# Mutating a minibinder against a Microbacterium cupin domain-containing protein

The target is a cupin domain-containing protein from Microbacterium.

Target sequence: MSDYKITELGPVDEWHALEGGKGMTGKVFVDGLVESRNAGLSINGLAAGHSSPFWHKHARIEEIYVFLGGEGRMALGDDVVDVTAGTTVRVAPDTMMAVHADADSPTDLRFICVRSAPTPLAEVGNDAEISQEPFPWS

Starting binder: MKLLANYRQEDGDSYLDLRLFFEDNGTYVVTAIYFDSNIEPFWGFKYFKTKKDMRKFAEKVLKEN

Structure prediction before any mutation:
């Protein structure tokens, strides 16, 4: 007896317009759509010139970002790095980070974020801390 | 990016934080952080051409939450 769940997200270049809740776009939790128990997965899109809404870090969760298109940058602690298609970033716990799509990006900045922890994610609980401090690119 | 307003709403185990910004590229944006007790935080945003439409959307979200 097979246990699987299929969802259709559509073309990657339209992910920035997918609604993730409350009539808003930018982040969709795919792990919820496919009923994942052990891994977190979000898809993300930022229009050129826009940033993630806040800095965040996790106490126990490790994140892996895989960029699929567009041009942008990530703030990772005190460092800022360029990101583009194929860039893959592991973000260890306790690393404050934010994401920005460059104003001259030829497309929206598109990426996925995988979340994992030493325990099942449902057992981790509230793990994120956010900050609204200015971004280094503002 | 310039913060224009911040609205925070709590209802039992739910928590919603809306922030309204004017972006350097001339657009308005509402950002949201939503917590539903011990589940993962949601975040998202929606862009507007005018301040009026942004505020109308934010009021709708606050009423419906």
């Amino acid at each position: 007896m097979s246990d699987y769940k299929i969802t259709e997200l559509g073309p990657v270049d339209e992910w920035h317009a997918l609604e993730g809740g409350k009539g808003m776009t930018g982040k969709v939790f795919v792990d919820g759509l496919v009923e994942s128990r052990n891994a977190g997965l979000s898809i993300n899109g930022l229009a050129a010139g826009h940033s993630s809404p806040f800095w965040h870090k996790h106490a126990r969760i490790e994140e892996i970002y895989v960029f699929l298109g567009g041009e942008g940058r990530m703030a990772l602690g005190d460092d800022v790095v360029d990101v583009t298609a194929g860039t893959t970033v592991r973000v260890a716990p306790d690393t404050m980070m934010a994401v920005h799509a460059d104003a001259d990006s030829p497309t929206d900045l598109r990426f996925i974020c995988v979340r994992s922890a030493p325990t099942p994610l449902a057992e981790v609980g509230n793990d994120a801390e956010i900050s609204q401090e200015p971004f280094p690119w503002s | 990016m310039k913060l224009l307003a911040n609205y925070r709403q709590e209802d039992g185990d739910s928590y919603l934080d809306l922030r309204l910004f004017f972006e350097d590229n001339g657009t308005y944006v509402v950002t949201a952080i939503y917590f539903d007790s011990n589940i993962e935080p949601f975040w998202g945003f929606k862009y507007f051409k005018t301040k009026k439409d942004m505020r109308k959307f934010a009021e709708k979200v606050l009423k419906e939450n």

Nothing here is measured; all structures and outcomes are computed predictions.

## I39E

The binder's loop residue Ile39 has no steady target contact. Is the binder predicted to bind better with I39E?

Yes, better, and the mutation is kept. Glu39 and binder Asp36 gain backbone hydrogen bonds to target Asn126, while binder Glu40 gains a hydrogen bond to target His58. Glutamate may help indirectly, by settling the loop against the target.

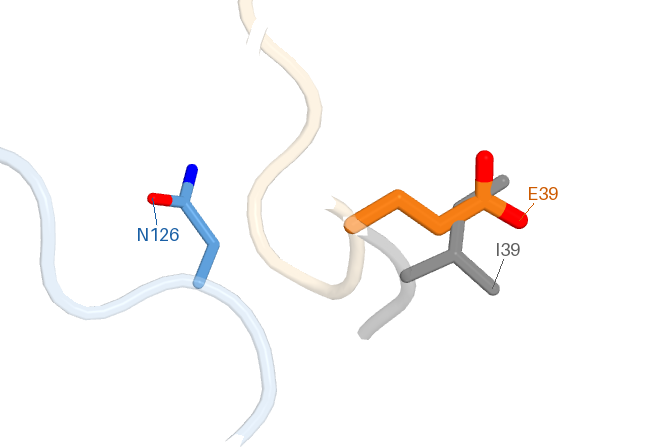
I39E beside target Asn126, with the old side chain gray, the new one orange and the target's residues blue. The close-ups each come from a single predicted structure, whose polar contacts are dashed; the discussion ignores those that don't recur across predictions.

## V30F

Val30, on binder strand 3, grazes target Met24. Does V30F give better predicted affinity than the running best has?

No, poorer affinity, so valine stays. Phe30 packs against Met24, but binder Pro41 loses target Ile130. Accommodating the larger ring may disturb the fit elsewhere.

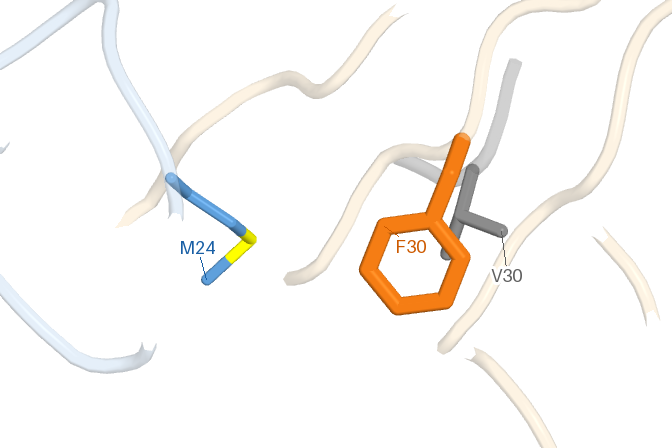
V30F with target Met24.

## S37M

Ser37, in the binder's loop, lightly touches target Asn126. How does the S37M variant stack up against the running best on modelled binding?

Behind it. Met37 finds no steady partner, and binder Glu40 loses its salt bridge to target Arg115. A long, greasy side chain probably suits this loop less well than serine.

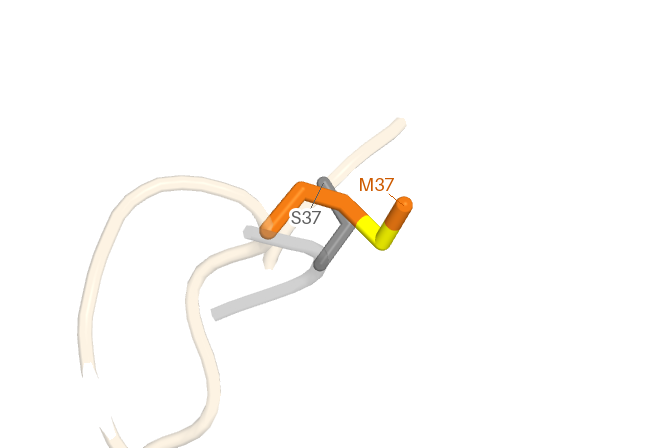
S37M, with the old binder laid onto the new pose and no target residue near enough to draw.

## D17H

Asp17, on binder strand 2, just reaches target Gln132. Compared with the running best, does D17H improve predicted binding?

No, binding declines. His17 engages Gln132 no better, and binder Asp36 and Glu39 lose their backbone hydrogen bonds to target Asn126. The local contacts do not explain those losses.

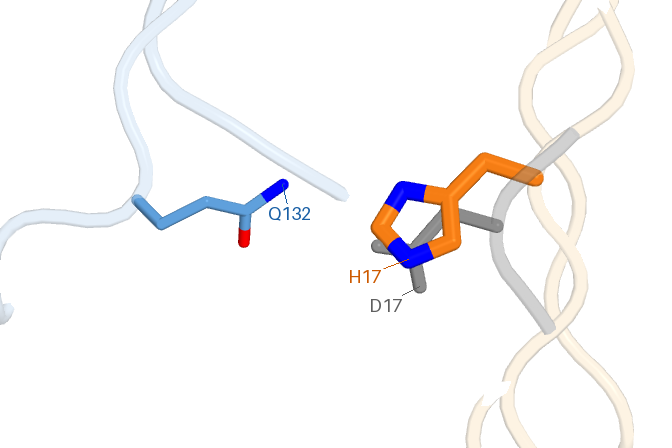
D17H with target Gln132.

## S37Y+Y47Q

Binder Ser37 brushes target Asn126, while Tyr47, on strand 4, skims target Thr25, Ala47 and His50. Is binding expected to be better with S37Y+Y47Q?

No, worse. Tyr37 only brushes Asn126, and Gln47 only His50. The binder's Asp36 and Glu39 again lose their backbone bonds to Asn126, a plausible cost that cannot be assigned to either mutation alone.

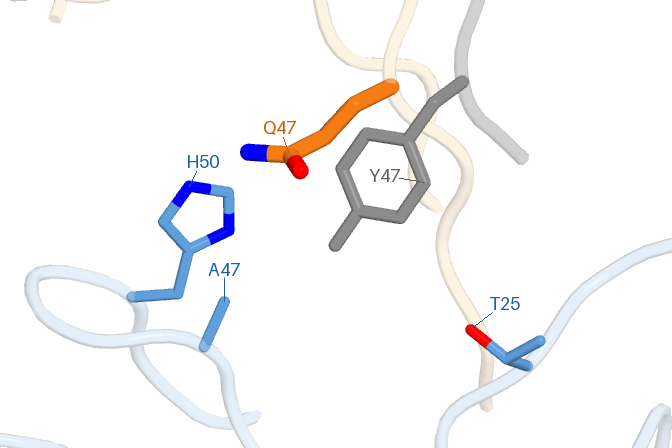
Y47Q with target Thr25, Ala47 and His50.

## P41Q

The binder's loop residue Pro41 nestles against target Asn126, Ala128 and Ile130. Does P41Q give better computed affinity than the running best has?

No, far poorer affinity. The binder shifts, leaving Gln41 in faint contact with target Phe29, and its Ile33, Tyr34 and Phe35 each lose a packing contact. Proline's ring likely supplies both a compact hydrophobic surface and a rigid backbone that positions the neighboring strands.

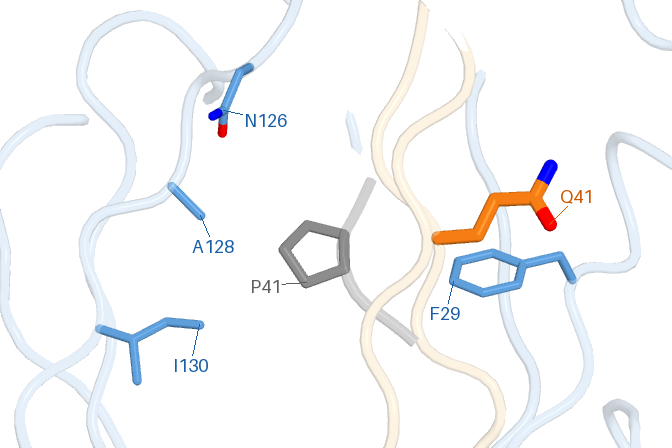
P41Q with target Phe29, Asn126, Ala128 and Ile130.

## Y34F+S37P

Tyr34, on binder strand 3, rests on target Lys22, and binder Ser37 grazes target Asn126. How does Y34F+S37P stack up against the running best on predicted binding?

Behind it. Phe34 keeps the Lys22 contact and Pro37 makes a backbone hydrogen bond to Asn126, but binder Asp36 and Pro41 lose their hold on that asparagine. Proline may distort the loop, though this variant does not separate the two mutations.

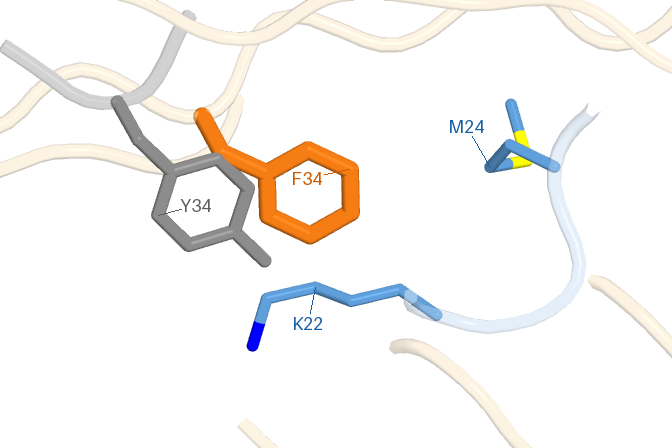
Y34F with target Lys22 and Met24.

## G44E

Gly44, on binder strand 4, lightly touches target Met24 and Thr25. Compared with the running best, does the G44E version show improved binding in the model?

No, binding declines sharply, and the binder can no longer be placed reliably. Its neighboring Phe45 normally pairs backbone to backbone with Thr25, an approach probably too close to leave room for glutamate.

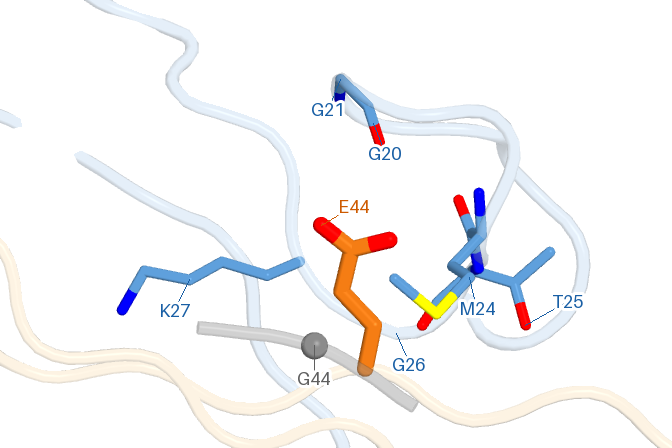
G44E with target Gly20, Gly21, Met24, Thr25, Gly26 and Lys27.

## F42D

Phe42, on binder strand 4, lies against target Gly20, Gly21 and Phe29. Is the binder predicted to bind better with F42D?

Yes, better, and F42D joins I39E. Asp42 retains only Phe29, while binder Tyr15, Leu16 and Arg19 gain contacts with target Ile130, Lys22 and Gln132, respectively. A smaller, polar residue may let the sheet settle more favorably, even though two backbone bonds to target Asn126 disappear.

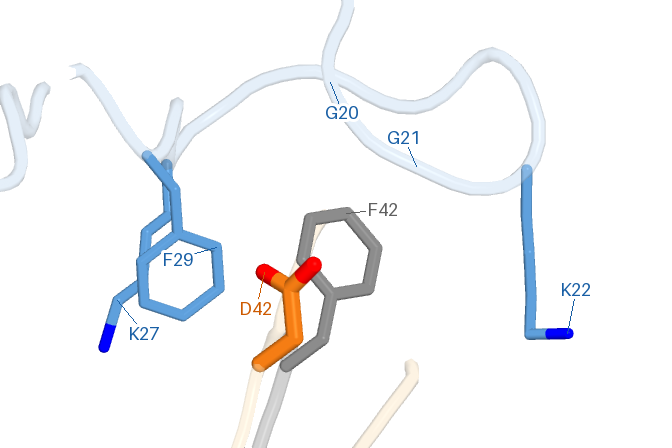
F42D with target Gly20, Gly21, Lys22, Lys27 and Phe29.

## Y47F

Binder Tyr47 now packs against target His50. Does Y47F give better predicted affinity than the running best has?

No, about equal affinity, so tyrosine stays. Phe47 keeps that packing, suggesting the hydroxyl adds little. Binder Arg19 loses its hydrogen bond to target Gln132 without evident cost.

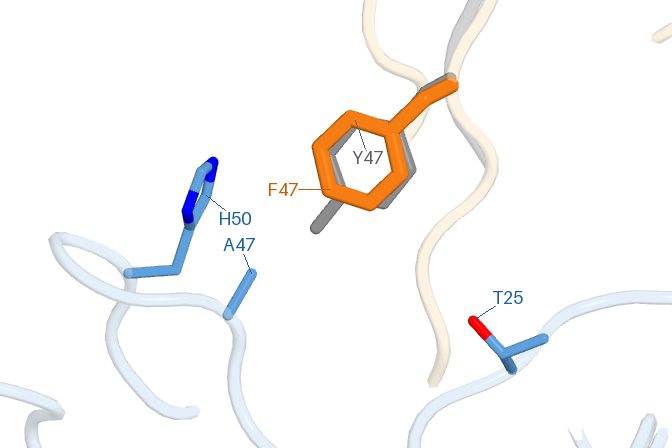
Y47F with target Thr25, Ala47 and His50.

## W43Y

Trp43, on binder strand 4, sits among target Gly26, Lys27, Asn44, Leu46, Pro53 and Phe54. How does W43Y stack up against the running best on computed binding?

Roughly level, and tryptophan remains. Tyr43 hydrogen-bonds to Asn44 and preserves the other packing. The polar bond may compensate for the smaller ring.

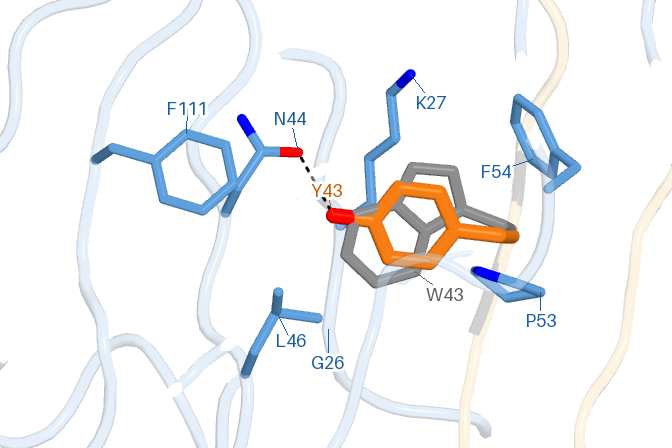
W43Y with target Gly26, Lys27, Asn44, Leu46, Pro53, Phe54 and Phe111.

## D17Q+D42S

Binder Asp17 scarcely reaches target Gln132, and binder Asp42 leans on target Phe29. Compared with the running best, does D17Q+D42S improve predicted binding?

Yes, binding improves, and both are carried forward. Gln17 hydrogen-bonds to Gln132, Ser42 stays on Phe29, and binder Glu40 gains a salt bridge with target Arg115. Glutamine's longer reach and the removal of negative charge could both help, so neither mutation gets sole credit.

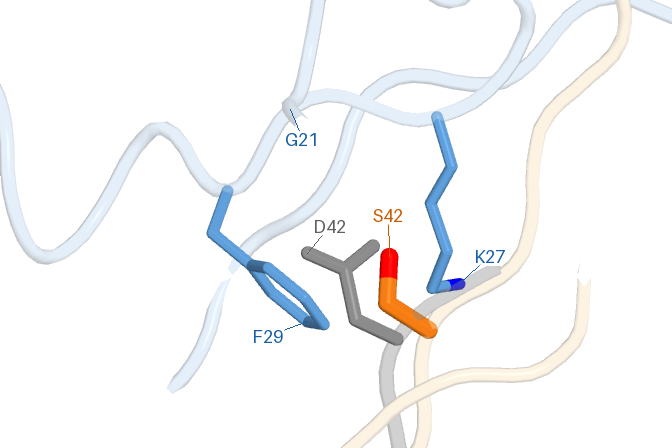
D42S with target Gly21, Lys27 and Phe29.

## Y34H+Y47R

Binder Tyr34 covers target Gly21 and Lys22, and binder Tyr47 meets target His50. Is binding expected to be better with Y34H+Y47R?

No, far worse. Arg47 hydrogen-bonds to His50, but His34 has no steady contact, and binder Phe45 loses a backbone hydrogen bond to target Thr25. Exchanging both tyrosines for more polar residues may sacrifice useful packing, though each mutation's share is unknown.

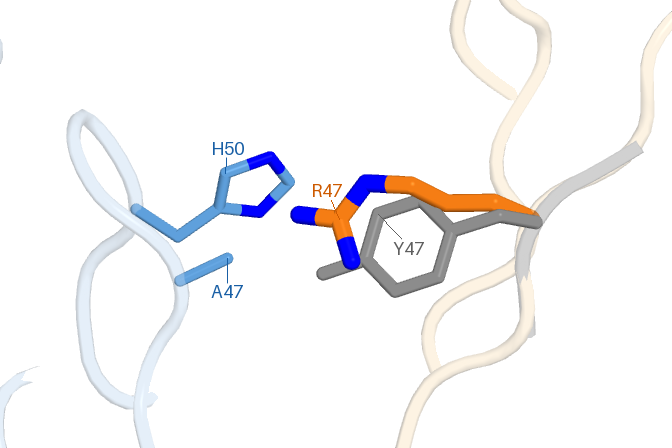
Y47R with target Ala47 and His50.

## T31I+A32G

On binder strand 3, Thr31 lacks a steady target contact and Ala32 rests on target Met24. How does T31I+A32G stack up against the running best on modelled binding?

Ahead of it, and both are kept. Ile31 packs against target Pro53. Gly32 only grazes Met24 and Pro53, but binder Leu18 and Tyr34 now reach Met24, and Tyr34 hydrogen-bonds to the backbone of target Gly21. Isoleucine plausibly adds hydrophobic contact while glycine makes room, although neither is tested alone.

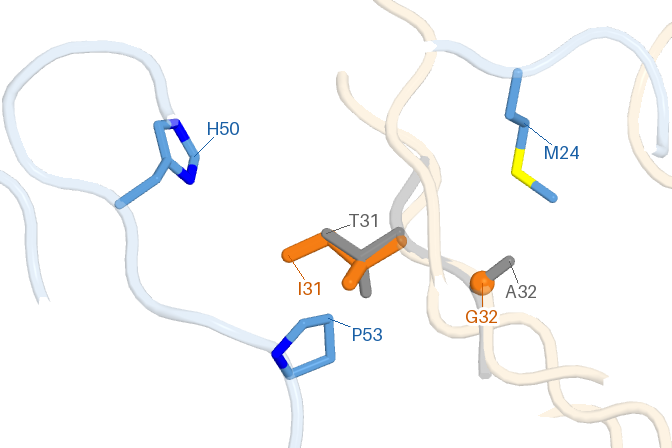
T31I+A32G with target Met24, His50 and Pro53.

## Y34F

Binder Tyr34 now packs against target Gly21, Lys22 and Met24, besides bonding to the Gly21 backbone. Does Y34F give better predicted affinity than the running best has?

No, about equal affinity, so tyrosine stays. Phe34 loses the hydrogen bond but keeps the packing, implying that the ring matters more than the hydroxyl. This also points to S37P as the likelier liability in the earlier pairing, albeit in a different background.

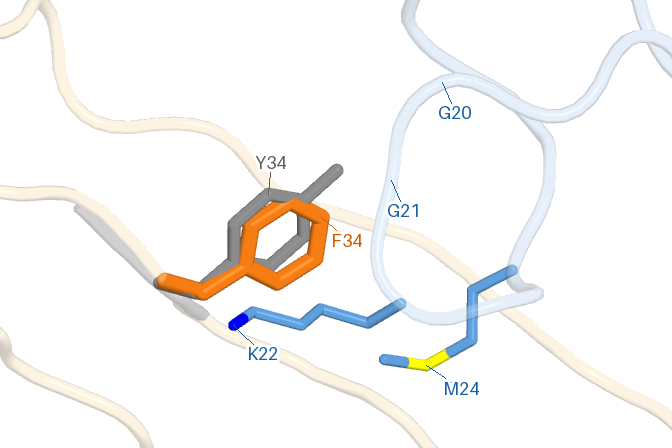
Y34F with target Gly20, Gly21, Lys22 and Met24.

## L16I+Y34F

Leu16, on binder strand 2, currently has no steady target partner, while Tyr34 contacts target Gly21, Lys22 and Met24. Compared with the running best, does L16I+Y34F improve computed binding?

No, binding is on a par, and neither is adopted. Ile16 reaches Lys22 and Phe34 keeps Lys22 and Met24, but binder Leu18 loses Met24. The gains and losses appear to cancel.

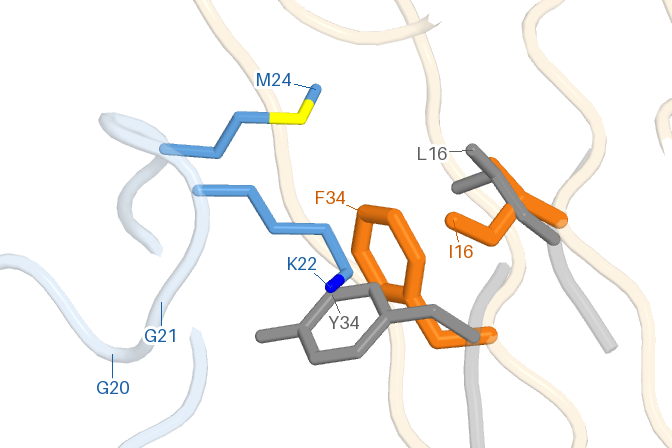
L16I+Y34F with target Gly20, Gly21, Lys22 and Met24.

## R19K+Y34F

Arg19, on binder strand 2, hydrogen-bonds to the backbone of target Pro53, as binder Tyr34 does to that of target Gly21. Is the binder predicted to bind better with R19K+Y34F?

No, about the same, so the running best stands. Lys19 bonds to target Gln132 instead, and Phe34 retains the ring's packing. At position 19, one polar contact seems to substitute for another.

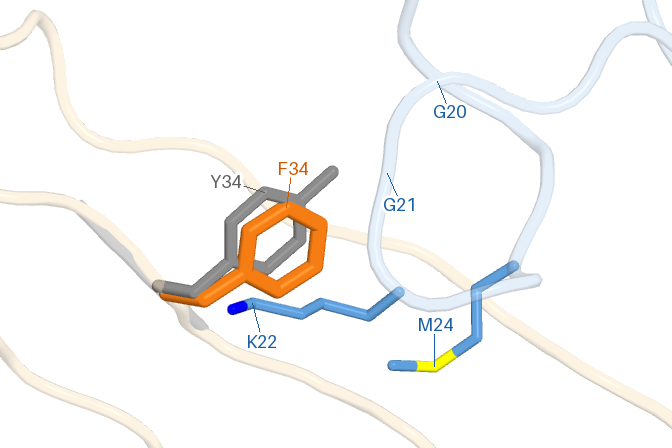
Y34F, from the R19K+Y34F variant, with target Gly20, Gly21, Lys22 and Met24.

## N38E

Asn38, in the binder's loop, skims target Gly125 and Asn126. Does N38E give better modelled affinity than the running best has?

No, about equal affinity, and asparagine stays. Glu38 packs against target Phe29 and forms a salt bridge with target Arg115, but also approaches target Asp31. Repulsion between the two acids may offset the attraction.

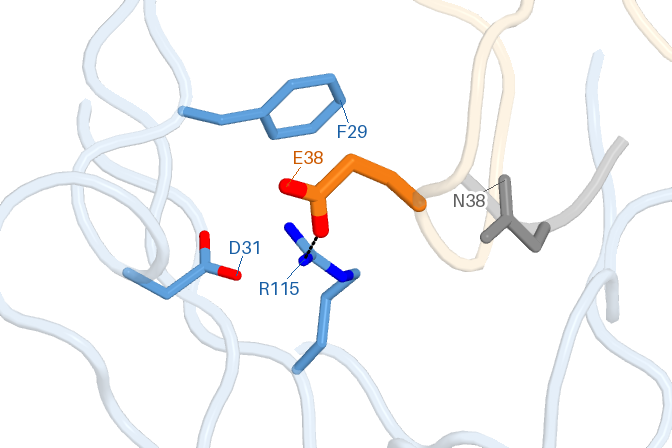
N38E with target Phe29, Asp31 and Arg115, the old binder laid onto the new pose.

## The overall best design

The best design carries D17Q+T31I+A32G+I39E+F42S. It is predicted to bind far better than the starting binder, with a confidently modelled interface.

Final binder: MKLLANYRQEDGDSYLQLRLFFEDNGTYVVIGIYFDSNEEPSWGFKYFKTKKDMRKFAEKVLKEN

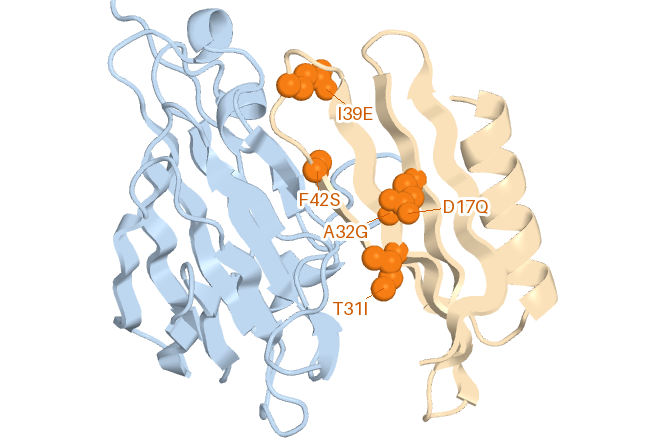
The final complex, with the target pale blue, the binder pale orange and side chains that differ from the start as orange spheres.

## What does this target want from a binder?

The predictions favor a binder whose strand 4 lies close against the target, with Phe45 pairing with the backbone of target Thr25 and glycine beside it at 44. Binder position 43 takes a large aromatic, tryptophan or tyrosine, against target Leu46, Pro53 and Phe54. At 42, a small polar residue fares better than phenylalanine.

On binder strand 3, they favor isoleucine at 31 together with glycine at 32, facing target Pro53 and Met24, and tyrosine or phenylalanine at 34 over target Lys22. Either ring also serves at binder position 47. The preferred binder loop has Ser37, Glu39 and Pro41, with Glu40 near target His58 and Arg115. Binder Gln17, introduced together with Ser42, offers a hydrogen bond to target Gln132.

The largest predicted losses come from glutamate at 44, glutamine at 41 and the Y34H+Y47R pair. Phenylalanine at 30, histidine at 17 and every variant replacing Ser37 also fall behind. A new contact alone is no guarantee: it appears to pay only when it outweighs any lost packing or nearby charge repulsion.